Biochemist: The target is a PAAR repeat-containing protein from Burkholderiaceae: MATMLAIKGNRTTTGGQVLEGDENFSDENGALAKDGGLASCGRCGHPGPMLGTAQGWGLTGATAAVKDNDIVACQCPRGVNRVIARSEYYDG

The starting design is a 66-residue minibinder: SPLEEMEEYLKFLEAVLKLHPDDKDVRGQIRLTRNFIKKGLATKESVEEFFKSQKIMIEKIMKLVQ

Folding the sequences together gives this model.
């Protein structure tokens, strides 16, 4: 089953936003989010890295892309803040 | 040339798409590669980084045509 990939500007479940994307892997709608890239959190107010799991999608520096529902490691309990992917890209 | 390398990759992807028209990895690679060419990003350094970064994806796509 294919899972949608996140891009910069996508929202998160706590009202945050994907803050960083890879401009080498982009289109007119936005840049693909990558493992270790920052997303904000609307609950705790502390941005944290996204934990990207799209292992077949290497971006700059061979970092994984970020799937829908991947964790944002902000300061909330793990799993509270998750990426909501809205893009034309899928893993799988 | 760097541009020719990216154009050859795009031709390869389009050929794979004919064999596997619903493959989302191939479709995504076509979209990214077309945009890379359109933005004029093709230099020796950026093309080398593109193929280095996409090694796992390229290997996966290559297996579709084995």
């Amino acid at each position: 089953m294919a899972t949608m990939l996140a891009i910069k500007g996508n929202r998160t479940t706590t009202g945050g936003q994907v803050l960083e994307g890879d401009e080498n892997f982009s289109d007119e709608n936005g840049a693909l989010a990558k493992d270790g890239g920052l997303a904000s959190c609307g609950r705790c107010g502390h941005p944290g890295p996204m934990l990207g799991t799209a292992q077949g999608w290497g971006l700059t520096g061979a970092t994984a892309a970020v799937k829908d529902n991947d964790i944002v490691a902000c300061q909330c309990p793990r799993g509270v803040n998750r990426v909501i992917a809205r893009s034309e890209y899928y893993d799988g | 040339s760097p541009l020719e390398e990216m154009e050859e990759y795009l031709k390869f992807l389009e050929a794979v798409l004919k064999l596997h028209p619903d493959d989302k990895d191939v479709r995504g690679q076509i979209r990214l590669t077309r945009n890379f060419i359109k933005k004029g990003l093709a230099t020796k350094e950026s093309v080398e980084e593109f193929f280095k970064s996409q090694k796992i994806m390229i290997e996966k796509i290559m297996k579709l045509v084995q």

How does it sit?

Structural biologist: Every structure and binding effect here is computed from a model's assessment of the interface, not measured. The binder's second helix sets Leu32 among target Phe25, Ser26, Leu32, Trp57 and Tyr89, while its Arg31 forms a salt bridge with target Asp27. Its third helix lies along target Phe25 and the target loop from Trp57 to Gly61. Each step edits the best binder so far, the baseline.

Biochemist: What does tryptophan in place of Met57 do?

Structural biologist: It comes out behind in the prediction. Met57, on the third helix, rests against target Trp57. The edited binder has no reliable placement, so crowding by the larger ring is only a guess.

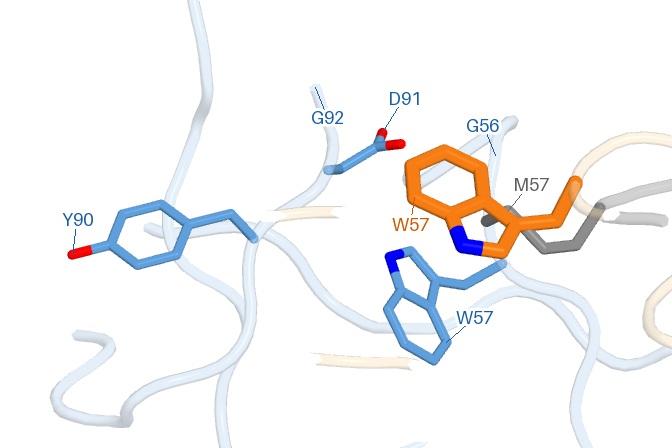
Tryptophan in place of Met57 near target Trp57 and Asp91, with the old side chain gray, the new one orange and target residues blue. These views use one predicted model apiece and draw its polar contacts as dashes; a bond that most other predictions lack is treated as absent in the text.

Biochemist: And phenylalanine in place of Leu32?

Structural biologist: That is predicted to bind more tightly and becomes the baseline. The ring meets the same residues as leucine, probably filling the space among target Phe25, Trp57 and Tyr89 better. Binder Asp25 gains a hydrogen bond to target Trp57, although binder Glu49 loses one to target Gly61.

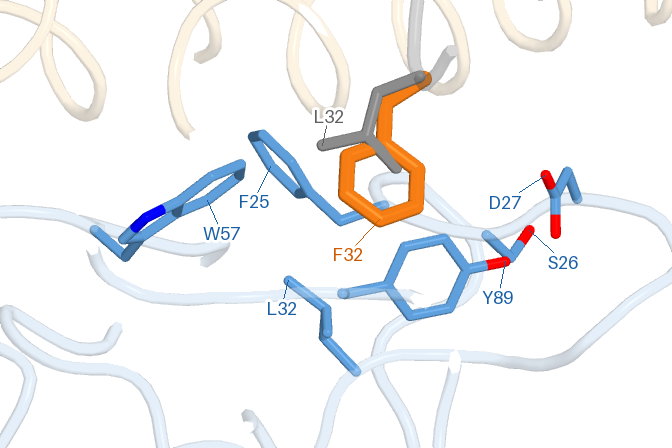
Phenylalanine in place of Leu32, among target Phe25, Trp57 and Tyr89.

Biochemist: Lysine in place of Arg31?

Structural biologist: It underperforms in silico. In the baseline, arginine pairs with target Asp27 and Glu88 and hydrogen-bonds to target Tyr89. Lysine keeps the charge but lacks the branched tip, which may matter here; its own contacts are uncertain.

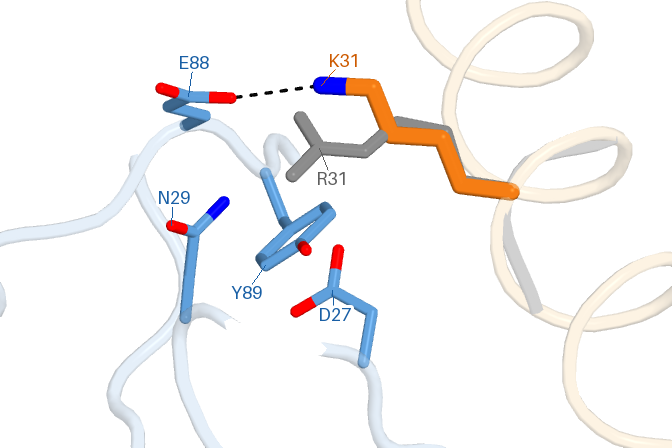
Lysine in place of Arg31, near target Asp27, Glu88 and Tyr89.

Biochemist: What about glutamate in place of Asp25, asparagine in place of Gln54 and lysine in place of Met57?

Structural biologist: The modelled interface deteriorates sharply, leaving no dependable arrangement. Asp25 and Gln54 hydrogen-bond to the target backbone at Gly92 and Gly58, respectively, and Met57 meets target Trp57. Blame cannot be divided among the edits.

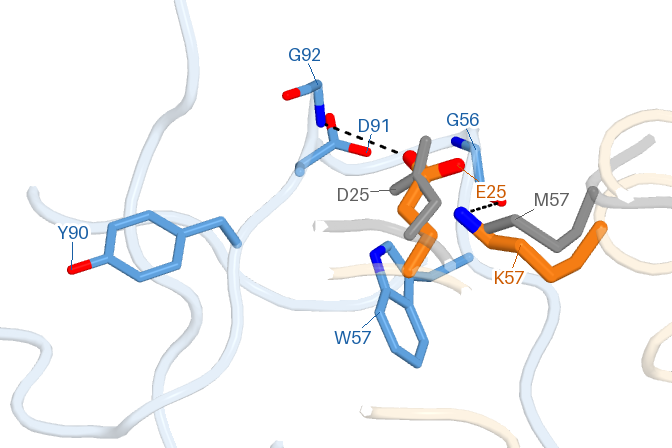
Glutamate in place of Asp25 and lysine in place of Met57, near target Trp57 and Gly92.

Biochemist: Arginine in place of Asp25, aspartate in place of Glu49 and leucine in place of Gln54?

Structural biologist: This step is expected to reduce affinity greatly. Glu49 only grazes the target, but the other edits reverse a charge near target Trp57 and remove an amide beside target Gly58. The new contacts are unresolved.

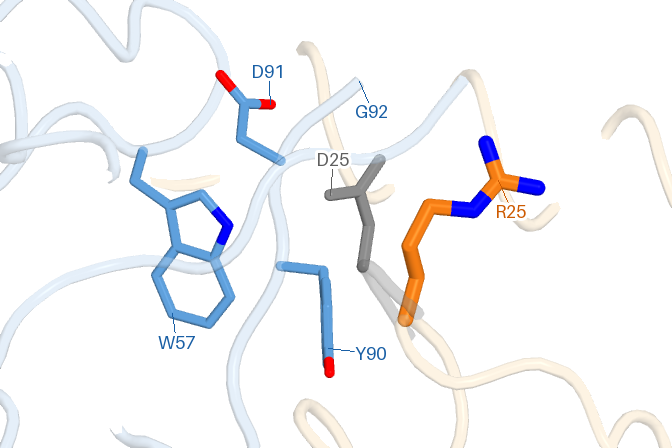
Arginine in place of Asp25, near target Trp57 and Asp91.

Biochemist: Leucine in place of Phe32, aspartate in place of Glu49 and asparagine in place of Ser53?

Structural biologist: Predicted binding is weaker. Leucine keeps the ring's neighbours, aspartate makes no lasting contact, and asparagine touches target Gly58 and Leu59. Binder Asp25 loses its bond to target Trp57, and binder Arg31 its bridge to target Glu88, perhaps because phenylalanine helps seat the helix.

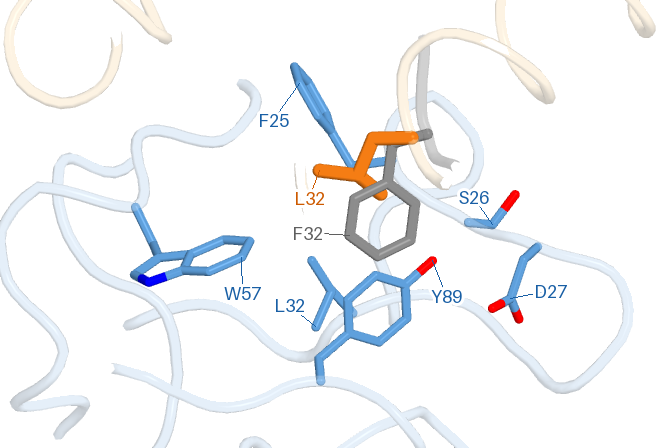
Leucine in place of Phe32, among target Phe25, Trp57 and Tyr89.

Biochemist: How about tyrosine in place of Phe32, leucine in place of Phe36 and phenylalanine in place of Gln54?

Structural biologist: They come out far behind in the prediction, without a trustworthy fit. Tyrosine brings a hydroxyl to a largely nonpolar patch, but losing Phe36's ring against target Asn24, or Gln54's hydrogen bond, could also matter.

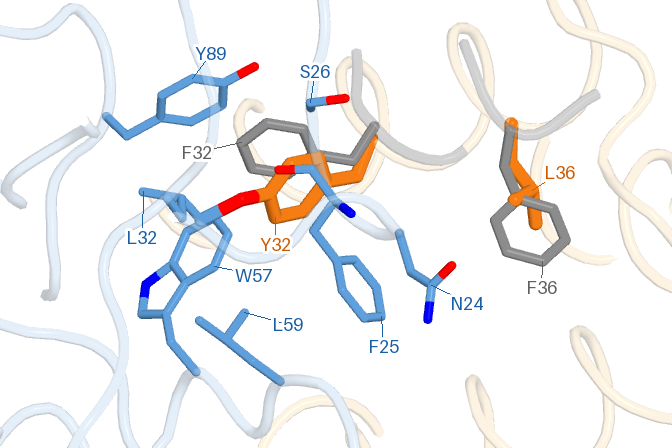
Tyrosine in place of Phe32 and leucine in place of Phe36, near target Asn24, Phe25 and Trp57.

Biochemist: Alanine in place of Gly28, leucine in place of Phe32 and proline in place of Gln54?

Structural biologist: The combination underperforms in silico, and its placement is unclear. Gly28 only brushes target Trp57. Removing the central ring may hurt, and proline tends to disrupt helices.

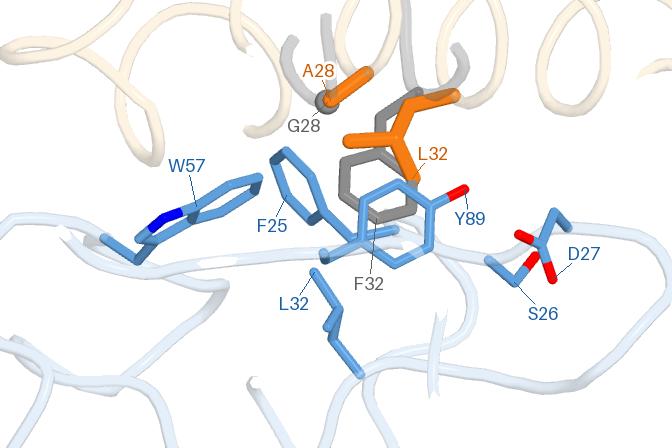
Leucine in place of Phe32 and alanine in place of Gly28, near target Trp57 and Tyr89.

Biochemist: Leucine in place of Lys24, valine in place of Ser53 and threonine in place of Ile56?

Structural biologist: The modelled interface deteriorates. Leucine retains contact with target Tyr90, valine adds target Phe25 and Gly58, and threonine loses a faint touch on target Gln55 and Gly56. Binder Asp25 also lets go of target Trp57 and Gly92, which may outweigh the added packing.

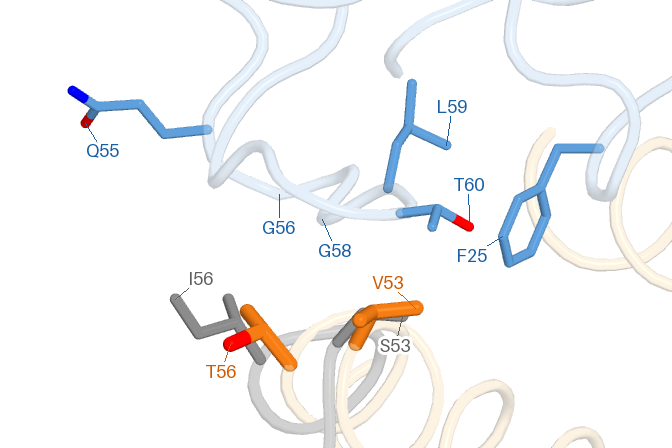
Valine in place of Ser53 and threonine in place of Ile56, near target Phe25, Gly56 and Leu59.

Biochemist: What follows from lysine in place of Asp25, aspartate in place of Gly28 and tyrosine in place of Asn35?

Structural biologist: Affinity is expected to fall. Asn35 hydrogen-bonds to the backbone of target Ser26, which bulky tyrosine might not manage, and Asp25's bonds are also at stake. No clear geometry settles it.

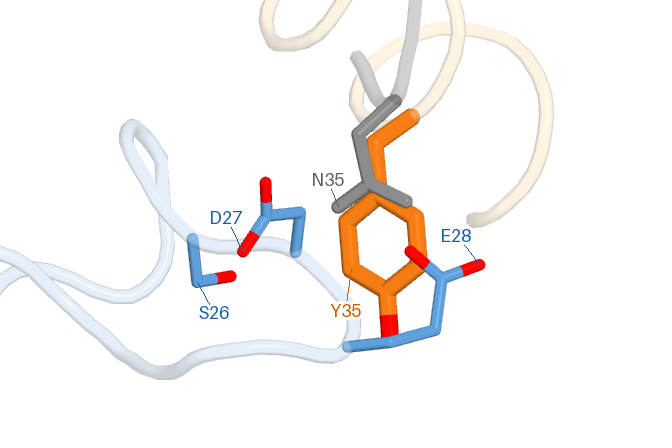
Tyrosine in place of Asn35, near target Ser26 and Asp27.

Biochemist: Phenylalanine in place of Gln29?

Structural biologist: It is predicted to bind much more weakly. Gln29, on the second helix, lies against target Trp57. A rigid ring may not fit where flexible glutamine does, though the model cannot place this binder securely.

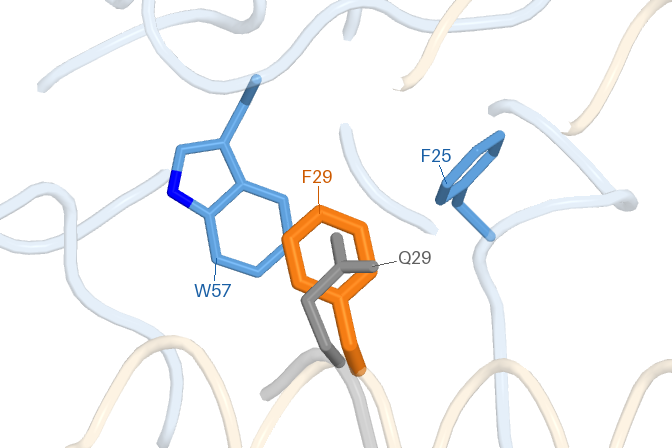
Phenylalanine in place of Gln29, near target Phe25 and Trp57.

Biochemist: Methionine in place of both Gln29 and Glu49, with arginine in place of Met57?

Structural biologist: That step comes out behind in the prediction. Gln29 and Met57 both touch target Trp57, so packing there may suffer, but the new arrangement is too uncertain to tell.

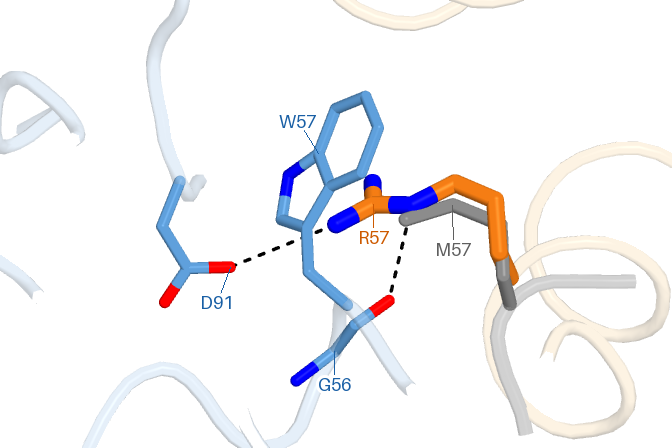
Arginine in place of Met57, near target Trp57 and Asp91.

Biochemist: Methionine in place of Phe32, serine in place of Thr43 and asparagine in place of Ser53?

Structural biologist: They underperform in silico, with no settled binding mode. Thr43 is a loop residue without stable target contact, while Ser53 meets target Leu59. Flexible methionine may fill the aromatic patch less well than phenylalanine.

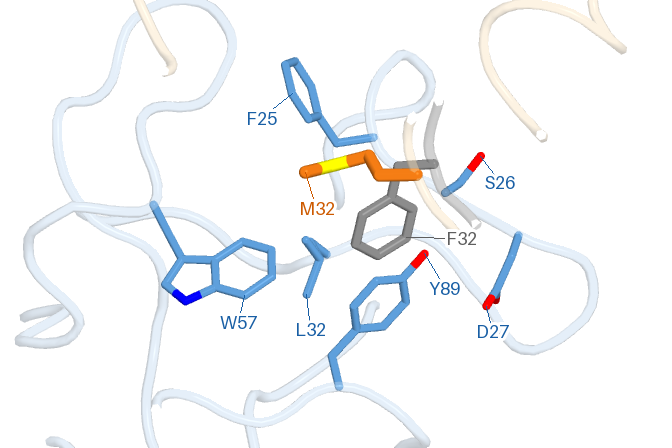
Methionine in place of Phe32, among target Phe25, Trp57 and Tyr89.

Biochemist: And tyrosine in place of Lys24, with threonine in place of both Phe36 and Ser53?

Structural biologist: Weaker binding is predicted. The original residues touch target Tyr90, Asn24 and Leu59, respectively. Without reliable new contacts, the cause stays open.

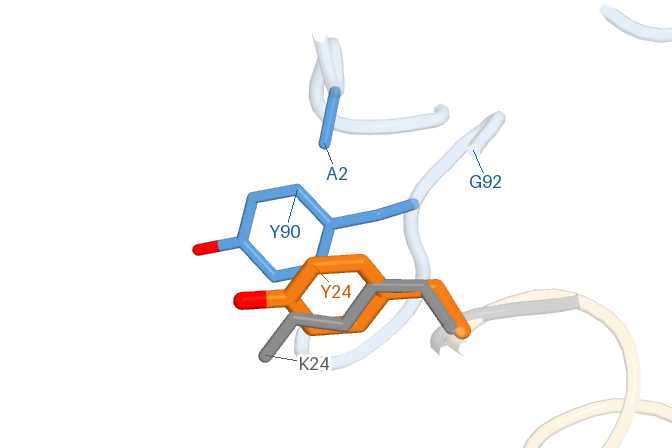
Tyrosine in place of Lys24, near target Ala2 and Tyr90.

Biochemist: Asparagine in place of Gln54, alone?

Structural biologist: The modelled interface deteriorates severely and becomes ill defined. Glutamine lies against target Phe25 and bonds to the backbone of target Gly58. Asparagine is one carbon shorter and may not reach in this baseline.

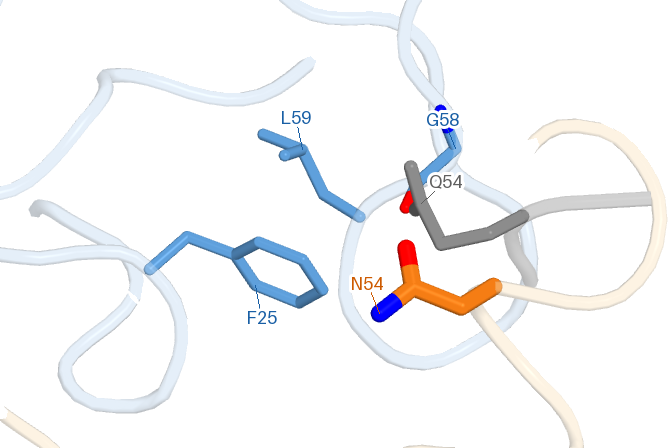
Asparagine in place of Gln54, near target Phe25 and Gly58.

Biochemist: Lysine in place of Leu19, leucine in place of Phe32 and glutamate in place of Lys52?

Structural biologist: These are expected to reduce affinity, and the docking is doubtful. Of the original residues, only Phe32 steadily contacts the target, making its loss the likeliest cause.

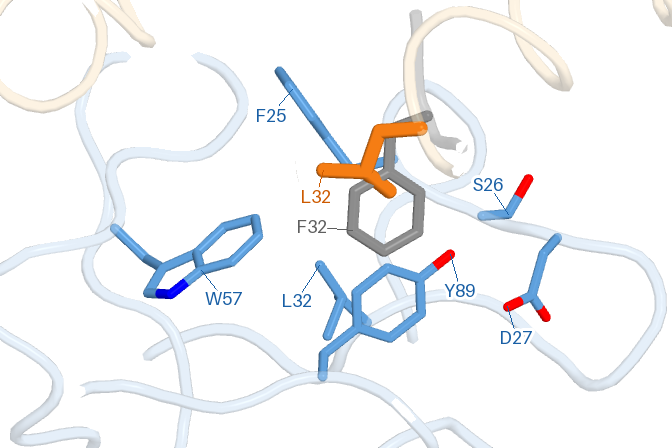
Leucine in place of Phe32, near target Phe25, Ser26 and Trp57.

Biochemist: Glutamate in place of Asp25, asparagine in place of Gln54 and leucine in place of Val65?

Structural biologist: This comes out ahead in the prediction and becomes the baseline. Glutamate keeps the bond to target Gly92 and leans on target Trp57 instead of bonding to it. Asparagine still meets target Phe25, and now bonds to target Gly58 backbone to backbone. Binder Asn35, Glu49 and Ser53 gain hydrogen bonds. Leucine has no stable target contact, so the contacts do not explain why asparagine fares so differently in this company.

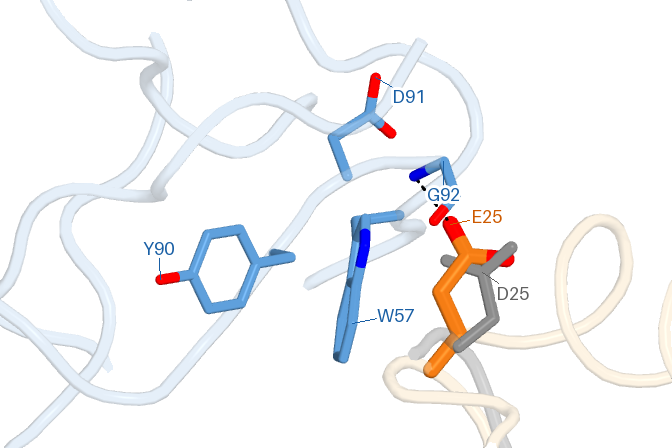
Glutamate in place of Asp25, near target Trp57, Asp91 and Gly92.

Biochemist: Alanine in place of Gly28, lysine in place of Arg31 and lysine in place of Met57?

Structural biologist: The modelled interface improves, and these edits are kept. Alanine rests on target Tyr89, which glycine hardly reaches. Binder Lys31 keeps the bridge to target Glu88, merely touches target Asp27 and leaves target Tyr89. Binder Lys57 lies along target Trp57 like methionine, and binder Glu25 gains a hydrogen bond to that ring. Alanine may compensate for arginine's lost contact, but no edit is isolated.

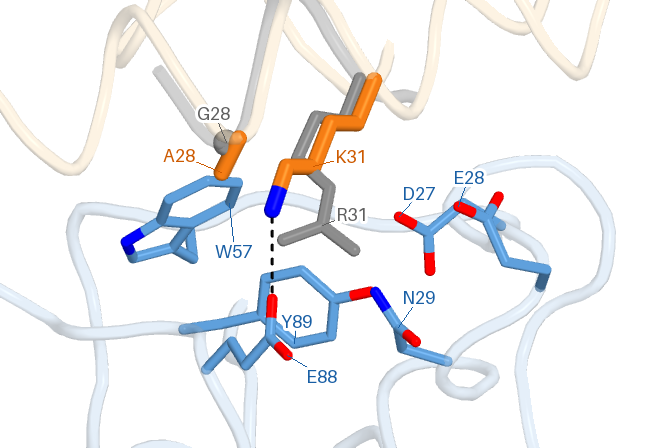
Lysine in place of Arg31 and alanine in place of Gly28, near target Asp27, Glu88 and Tyr89.

Biochemist: Which design is best overall?

Structural biologist: That last one, which comes out far ahead of the start in the prediction: SPLEEMEEYLKFLEAVLKLHPDDKEVRAQIKFTRNFIKKGLATKESVEEFFKSNKIKIEKIMKLLQ

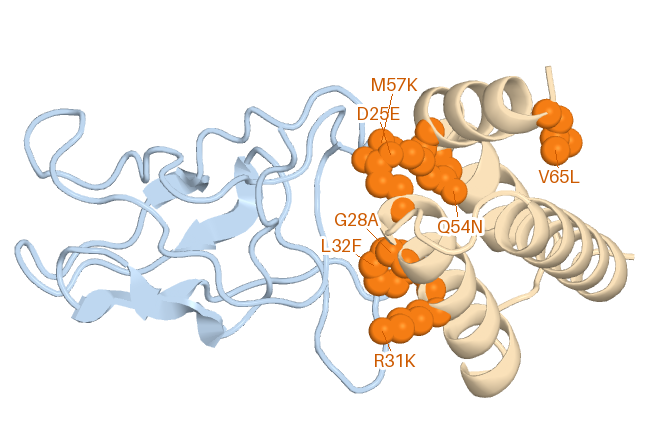
The final complex, with the target pale blue, the binder pale orange and side chains that differ from the start as orange spheres.

Biochemist: So what does this target want from a binder?

Structural biologist: Most clearly, the predictions favor phenylalanine at binder position 32, among target Phe25, Trp57 and Tyr89. Around it, the favored binder has Glu25 bonding to target Trp57 and Gly92, small Ala28 against target Tyr89, positive Lys31 by target Glu88, and Asn35 bonding to target Ser26. Its Phe50 and Asn54 cover target Phe25, and its long Lys57 meets target Trp57.

They disfavor aromatic rings at binder positions 29 and 57, and every combination tried that replaces Phe32. They also caution against moving edits between backgrounds: binder Lys31 and Asn54 each underperform alone, and Glu25, Asn54 and Lys57 fall far behind as a trio, yet all belong to the best predicted design.